Edits to a minibinder against precorrin-2 dehydrogenase

The target was precorrin-2 dehydrogenase from Halalkalibacter oceani: MNELPVMINLAGKSVTVVGAGKVAARHLPKLLAAGVSSVVMISPRLNPELTGYLEQSEVTWMERTVTAEESFSSDLLLLTSDDHSLHQALYRNRRPSQWVYVATDPALSDFTFPLTVKKGKLLITVSTSGISPTYARRIKQRLVATLPEDSEQDLAFLEDVRQRVLSSQLPAAMRKQLLQQAAAEEFLRQPERERSFTLLLEEAIRNN

The starting design was a helical minibinder of 78 residues: MSEEELERLLAETFERETKYEYENPDDPLEKEKYRLMAEAREKGFSVREIGKVMKAARDANGDVVEGIIAALRKLLAQ

Structure prediction before any mutation:
Amino acid sequence: MNELPVMINLAGKSVTVVGAGKVAARHLPKLLAAGVSSVVMISPRLNPELTGYLEQSEVTWMERTVTAEESFSSDLLLLTSDDHSLHQALYRNRRPSQWVYVATDPALSDFTFPLTVKKGKLLITVSTSGISPTYARRIKQRLVATLPEDSEQDLAFLEDVRQRVLSSQLPAAMRKQLLQQAAAEEFLRQPERERSFTLLLEEAIRNN
Amino acid sequence: MSEEELERLLAETFERETKYEYENPDDPLEKEKYRLMAEAREKGFSVREIGKVMKAARDANGDVVEGIIAALRKLLAQ
Repeated sequence: MNELPVMINLAGKSVTVVGAGKVAARHLPKLLAAGVSSVVMISPRLNPELTGYLEQSEVTWMERTVTAEESFSSDLLLLTSDDHSLHQALYRNRRPSQWVYVATDPALSDFTFPLTVKKGKLLITVSTSGISPTYARRIKQRLVATLPEDSEQDLAFLEDVRQRVLSSQLPAAMRKQLLQQAAAEEFLRQPERERSFTLLLEEAIRNN
Repeated sequence: MSEEELERLLAETFERETKYEYENPDDPLEKEKYRLMAEAREKGFSVREIGKVMKAARDANGDVVEGIIAALRKLLAQ
């Protein structure tokens, strides 16, 4: 199976979701996090986790069934129901430029959704190329258990460090050294790391 | 459809689908999640309130069902 892990910006893109069950509930948050402009879910039923998303202006639920003769004009089409024959018919009706996810047939899908772990701006994804969702879920759980509890605060600190270092007039080697020093585990654990870094940066500037 | 009819449909759909998923879980953590959702309804939390709590947990943690469970337990504890 051909796969390319990427971070996709969906600003300005539209999505049609056929189905509103567990699969849709798992993927809708990811579409919203990518900045999608419009999501229309078409289904006679609605998984209860999806009710919290209906307040989002980007999200619409159409309470109806989808027929095999339909086609859609959205940029993405997510076929998330359990009806294989319906999915095959809708896939045949797809536009040539449309990217299609087929939950019942990964071989037809133009993209897939890996498991995700988020902690602030830290994002980790796990994929086994569909070989074992159970194994992927177990690995994800182990990764969650190993993440530092304060990684959000660490990344916020490092974001500030990066902005200050990159806006300095320091030589490239010194900039790299400062970024590496600030990210070191022992540096991040210092109680006054912000002041410690300010002093390091001021000294580096004085010596250049 | 009126706003009153829509709210009734959402509440009925929420309760029916939560019961279905609890009786047909993918794994023990999913079963616990749906149990807590039902308990929150029994304690009088609205579908809207429960939905907001679960959405916030997903936005913060990604595909980590334990985060949703923790958030629902926090809701039930107040």

All structures and binding outcomes described here were computed, and none was measured in a laboratory.

The site centred on target residues Arg45 to Gln56. In the starting model, binder helix 1 ran from target Trp61 and Glu63, past Pro48, to Lys22. Helix 2 met target Asn47, Pro48 and Glu49, and helix 3 lay along the target helix beginning there. The end of helix 3 and the following loop reached the target strand from Leu115 to Lys118. Each trial edited the best design so far, the incumbent, and was compared with it.

In trial 1, the predicted effect of N24L on binding was strongly unfavorable. Binder Asn24, at the end of helix 1, had only grazed target Lys22. Leucine may suit this polar edge poorly, but the variant could not be placed reliably on the target, so the cause remained uncertain. The edit was dropped.

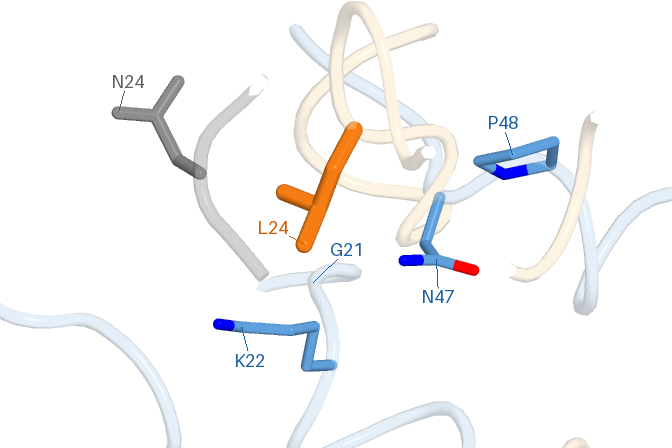
N24L is shown with the variant laid onto the earlier pose, the old side chain in gray, the new in orange, and target Gly21, Lys22, Asn47 and Pro48 in blue. Here and below, any dashes link polar atoms that lie close in one sampled model; the description keeps to bonds found in a majority of the models.

With V47I in trial 2, predicted binding appeared enhanced. Binder Val47 in helix 3 had rested against target Thr51, whereas the larger isoleucine only brushed Thr51 and Gly52. Some contacts elsewhere were lost, including the packing of binder Lys55 against target Tyr53, so the contacts did not explain the gain. The variant became the incumbent.

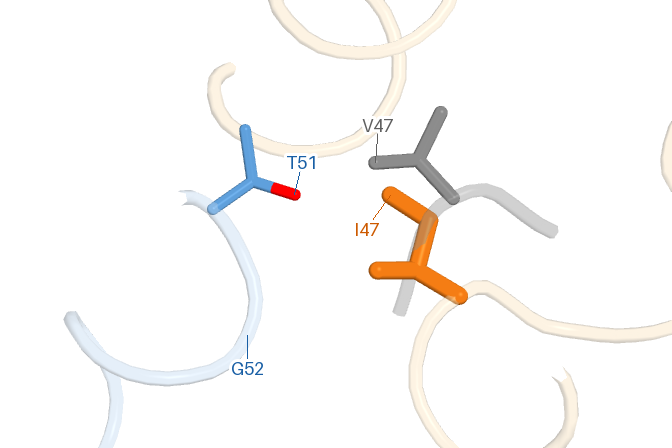
V47I is shown beside target Thr51 and Gly52.

Following E21M/D26N/E30R/N61Y in trial 3, the modelled complex showed severely impaired binding. Binder Glu21 and Asp26 had formed salt bridges with target Lys22, with binder Glu30 close by, while binder Asn61 had lightly touched target Lys140. Removing three negative charges and adding a positive one near a lysine was a plausible cause, but no dependable pose emerged and no edit could be singled out. None was kept.

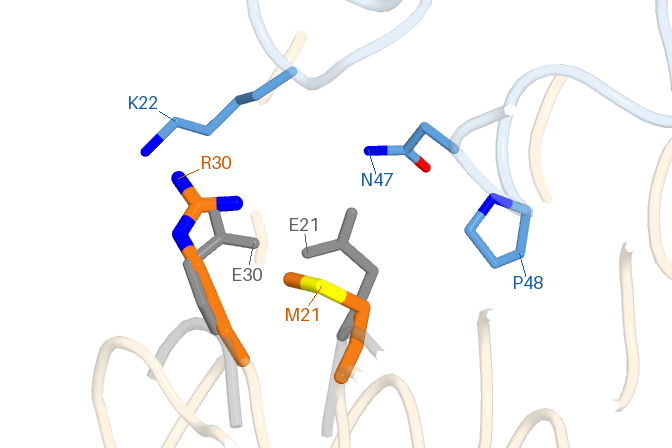
E21M and E30R are shown with target Lys22, Asn47 and Pro48.

In trial 4, the computed effect of E17D/D26N/I47T/R58G was strongly unfavorable. Binder Glu17, Asp26 and Arg58 had formed salt bridges with target Arg45, Lys22 and Glu49, respectively. The edits shortened the first side chain, neutralized the second and removed the third, and also made binder position 47 more polar. Weaker charge pairing may have contributed, although the new pose was too uncertain to interpret. The incumbent stayed.

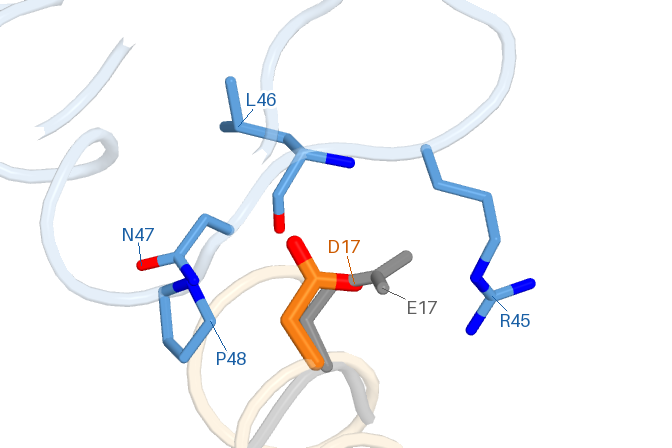
E17D is shown with target Arg45, Leu46, Asn47 and Pro48, with the variant laid onto the earlier pose.

In the presence of P25S in trial 5, predicted binding appeared enhanced. Neither residue, in the loop after binder helix 1, made a steady target contact. Elsewhere, the backbone of binder Asn61 gained a hydrogen bond to target Lys140, and binder Asp26 lost its salt bridge with target Lys22. Replacing the rigid proline may have let the loop settle differently. Ser25 was carried forward.

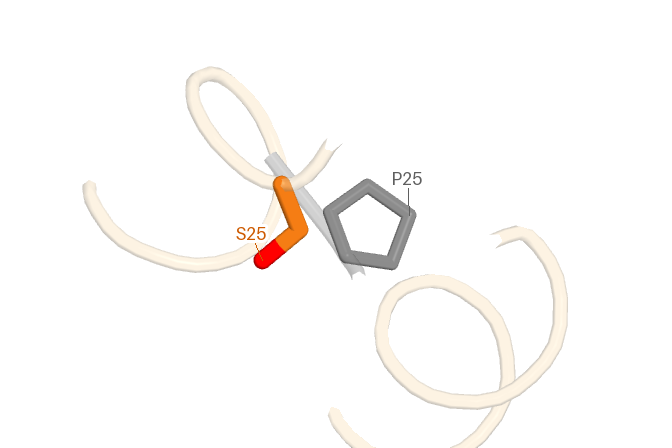
P25S is shown with no target residue close enough to be drawn.

Following R48Y/M54Y in trial 6, the modelled complex showed impaired binding. In helix 3, binder Tyr48 lay against target Glu55 but could not supply arginine's salt bridge. Binder Tyr54 kept methionine's packing against target Glu49 and added a hydrogen bond to it. The pose shifted, and binder Asp63 lost a salt bridge with target Arg26. The lost charge pairs may have outweighed the new contacts, though the edits were not tested apart. Both were dropped.

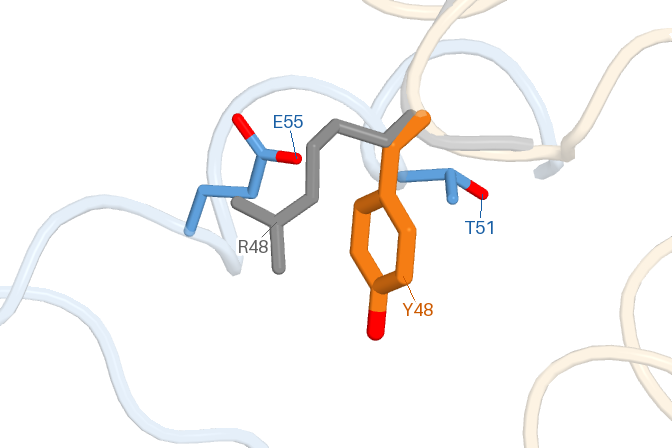
R48Y is shown with target Thr51 and Glu55, with the old binder laid onto the new pose.

In trial 7, the predicted effect of R58H was unfavorable. Binder Arg58 in helix 3 had formed a salt bridge with target Glu49, whereas histidine sat against target Pro29. Being shorter and mostly uncharged, histidine probably could not stand in for arginine beside this acid. Arg58 was retained.

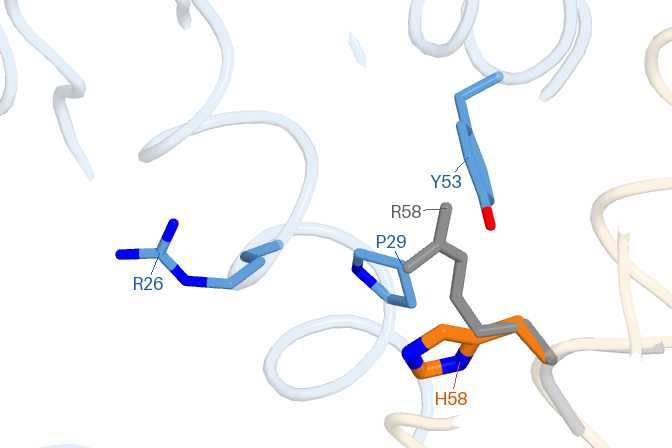
R58H is shown with target Arg26, Pro29 and Tyr53, with the old binder laid onto the new pose.

With M1R/I47V/K55F/I68K in trial 8, predicted binding appeared essentially unaffected. Binder position 1 stayed off the interface, the restored Val47 again met target Thr51, and binder Phe55 only skimmed target Pro29 and Tyr53. Binder Lys68 in helix 4 made a new salt bridge with target Glu49, but binder Tyr34 lost its hydrogen bond to target Asn47. Gains and losses may have cancelled, and the incumbent stayed.

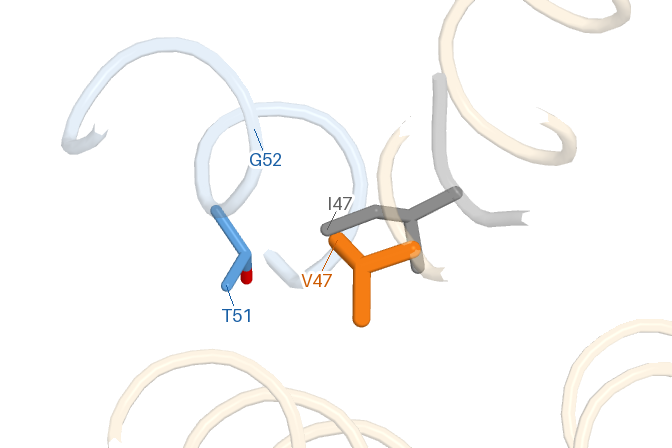
I47V is shown beside target Thr51 and Gly52.

Following I50L/G62A in trial 9, the modelled complex showed improved binding. Binder position 50 in helix 3 had no steady target contact before or after. In the following loop, Gly62 had grazed target Lys140, whereas alanine packed against target Leu115. Binder Asp63 lost its salt bridge with target Arg26. Either the new nonpolar contact or altered packing within the binder could have supplied the gain. Both edits entered the incumbent.

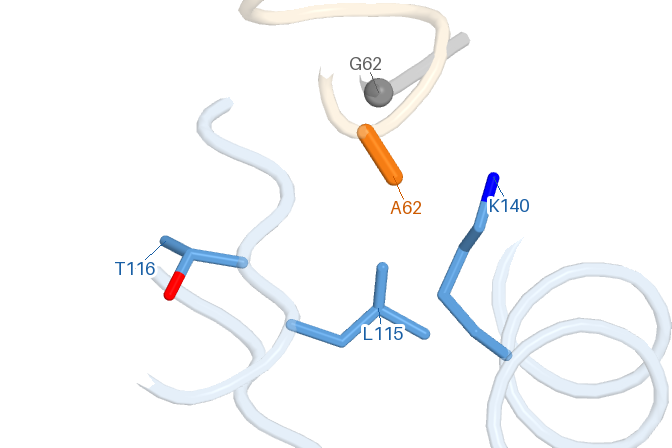
G62A is shown with target Leu115, Thr116 and Lys140.

In trial 10, the computed effect of M37I/S46T/A62G/G67E was favorable. In binder helix 2, Ile37 gave up methionine's contacts with target Pro48 and Glu49. The restored Gly62 left target Leu115 for light contact with Thr116 and Lys118, and binder positions 46 and 67 remained without steady contacts. The pose shifted, bringing binder Leu6 against target Leu54 and Trp61, and binder Leu9 against the same tryptophan. This hydrophobic packing may explain the gain, which could not be assigned to one edit. All four were carried forward.

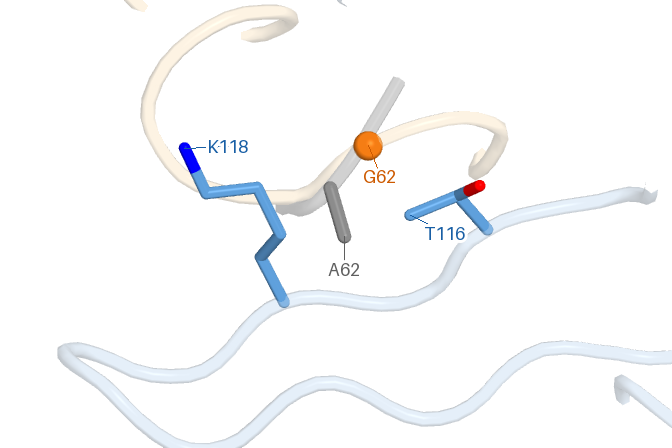
A62G is shown with target Thr116 and Lys118, with the old binder laid onto the new pose.

In the presence of E30W in trial 11, predicted binding appeared greatly diminished. Binder Glu30 in helix 2 had made only slight contact with target Lys22, and tryptophan packed against it. However, binder Ser25 lost a hydrogen bond to that lysine, and binder Asp59 lost one to target Tyr53. The bulky, uncharged ring may have disturbed the lysine's polar surroundings. The edit was dropped.

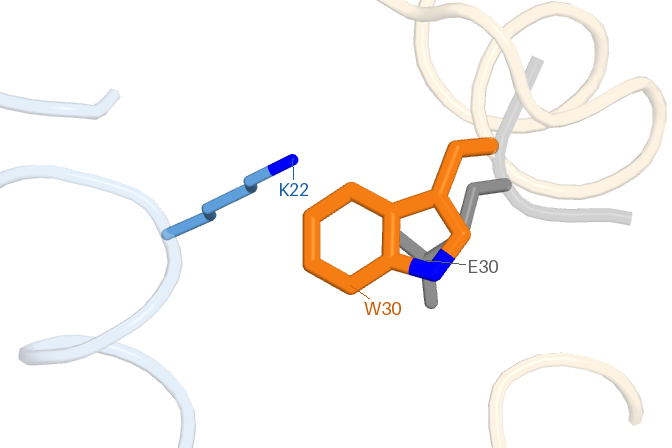
E30W is shown beside target Lys22.

Following Y34H in trial 12, the modelled complex showed severely impaired binding. Binder Tyr34 in helix 2 had hydrogen-bonded to target Asn47 and rested against Pro48, a common pairing of an aromatic ring with proline. Histidine held neither contact, perhaps because of its shorter reach, and contacts along helix 1 rearranged. Tyr34 was retained.

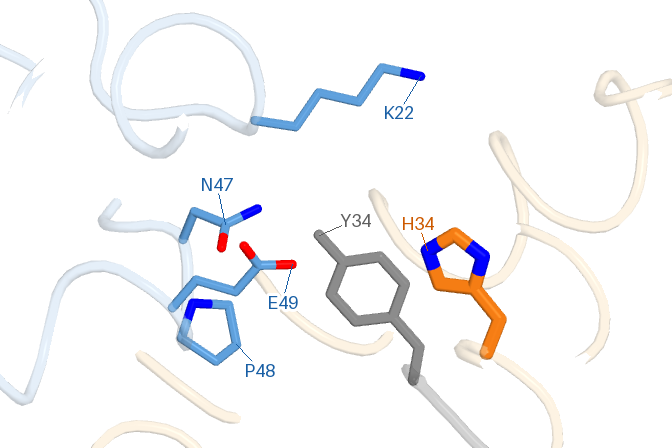
Y34H is shown with target Lys22, Asn47, Pro48 and Glu49.

In trial 13, the predicted effect of E21Q was about neutral. Binder Glu21 in helix 1 had lain against target Lys22 and Asn47, hydrogen-bonding to the latter, while glutamine only brushed target Asn47 and Pro48. The charge seemed dispensable in this incumbent, where Glu21 no longer formed its earlier salt bridge. The edit was not adopted.

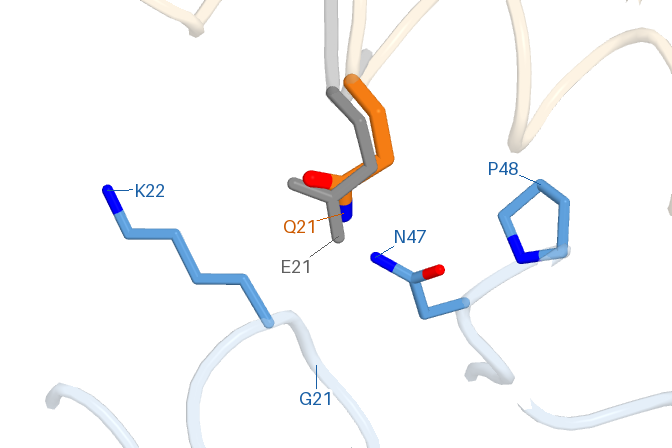
E21Q is shown with target Gly21, Lys22, Asn47 and Pro48.

With Y34G in trial 14, predicted binding appeared diminished. Removing the side chain eliminated its contacts with target Asn47 and Pro48, again suggesting that they mattered. The penalty was smaller than with histidine, a difference the contacts did not explain. The incumbent stayed.

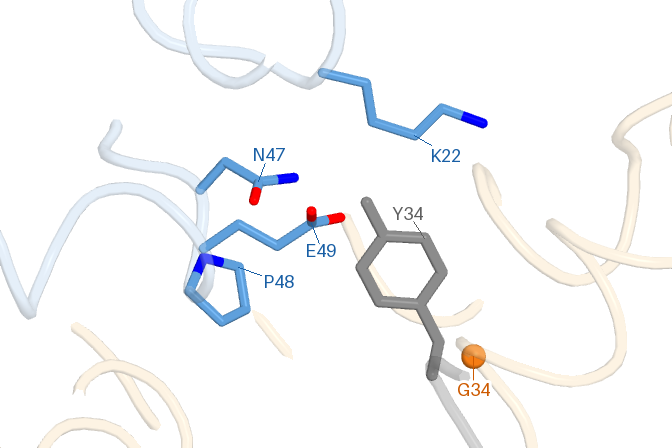
Y34G is shown with target Lys22, Asn47, Pro48 and Glu49.

Following L9Q in trial 15, the modelled complex showed impaired binding. Binder Leu9 in helix 1 had packed against target Trp61 and Glu63, and glutamine held neither. Binder Leu6 also left target Trp61 and Leu54, and binder Leu10 left that leucine too. The polar amide probably loosened the whole hydrophobic patch. The edit was dropped.

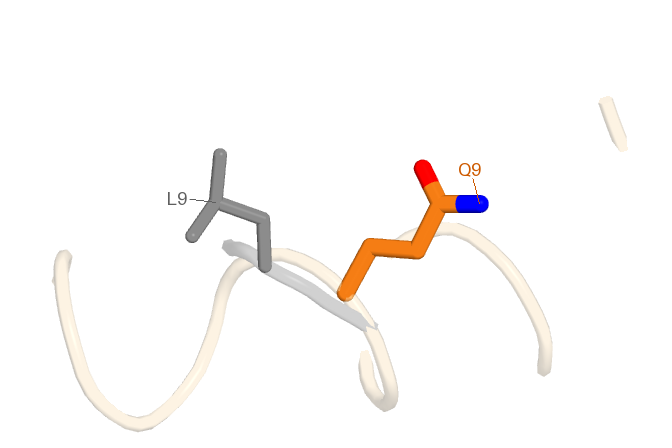
L9Q is shown with the old binder laid onto the new pose and no target residue close enough to be drawn.

The best design overall came from trial 10, carried P25S/M37I/S46T/V47I/I50L/G67E, and was predicted to bind far better than the start: MSEEELERLLAETFERETKYEYENSDDPLEKEKYRLIAEAREKGFTIRELGKVMKAARDANGDVVEEIIAALRKLLAQ

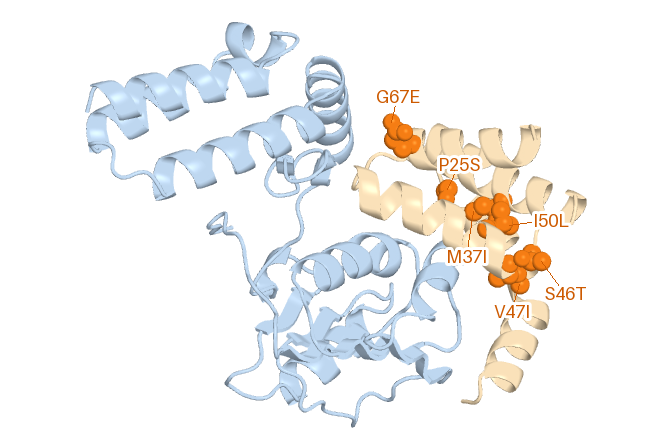
The whole final complex is shown with the target in pale blue, the binder in pale orange, and side chains that differ from the start as orange spheres.

For this target, the predictions favored a hydrophobic face on helix 1, with binder Leu6, Leu9 and Leu10 covering target Leu54 and Trp61, and a tyrosine at binder position 34 meeting target Asn47 and Pro48. They also favored a long, positive side chain at binder position 58, opposite target Glu49. Other salt bridges, not tested singly, joined binder Glu17, Lys33, Arg48 and Asp63 to target Arg45, Glu49, Glu55 and Lys30, respectively. Binder Asn61 and Asp63 held the target strand through backbone hydrogen bonds to Lys118 and Thr116.

The predicted gains came from mostly modest edits at the margins of the interface or away from it, and binder position 21 accepted either an acid or its amide. The predictions argued against leucine at binder position 24, glutamine at 9, histidine or glycine at 34, histidine at 58 and paired tyrosines at 48 and 54. Near target Lys22, they favored keeping the binder polar and acidic and avoiding a bulky aromatic at position 30.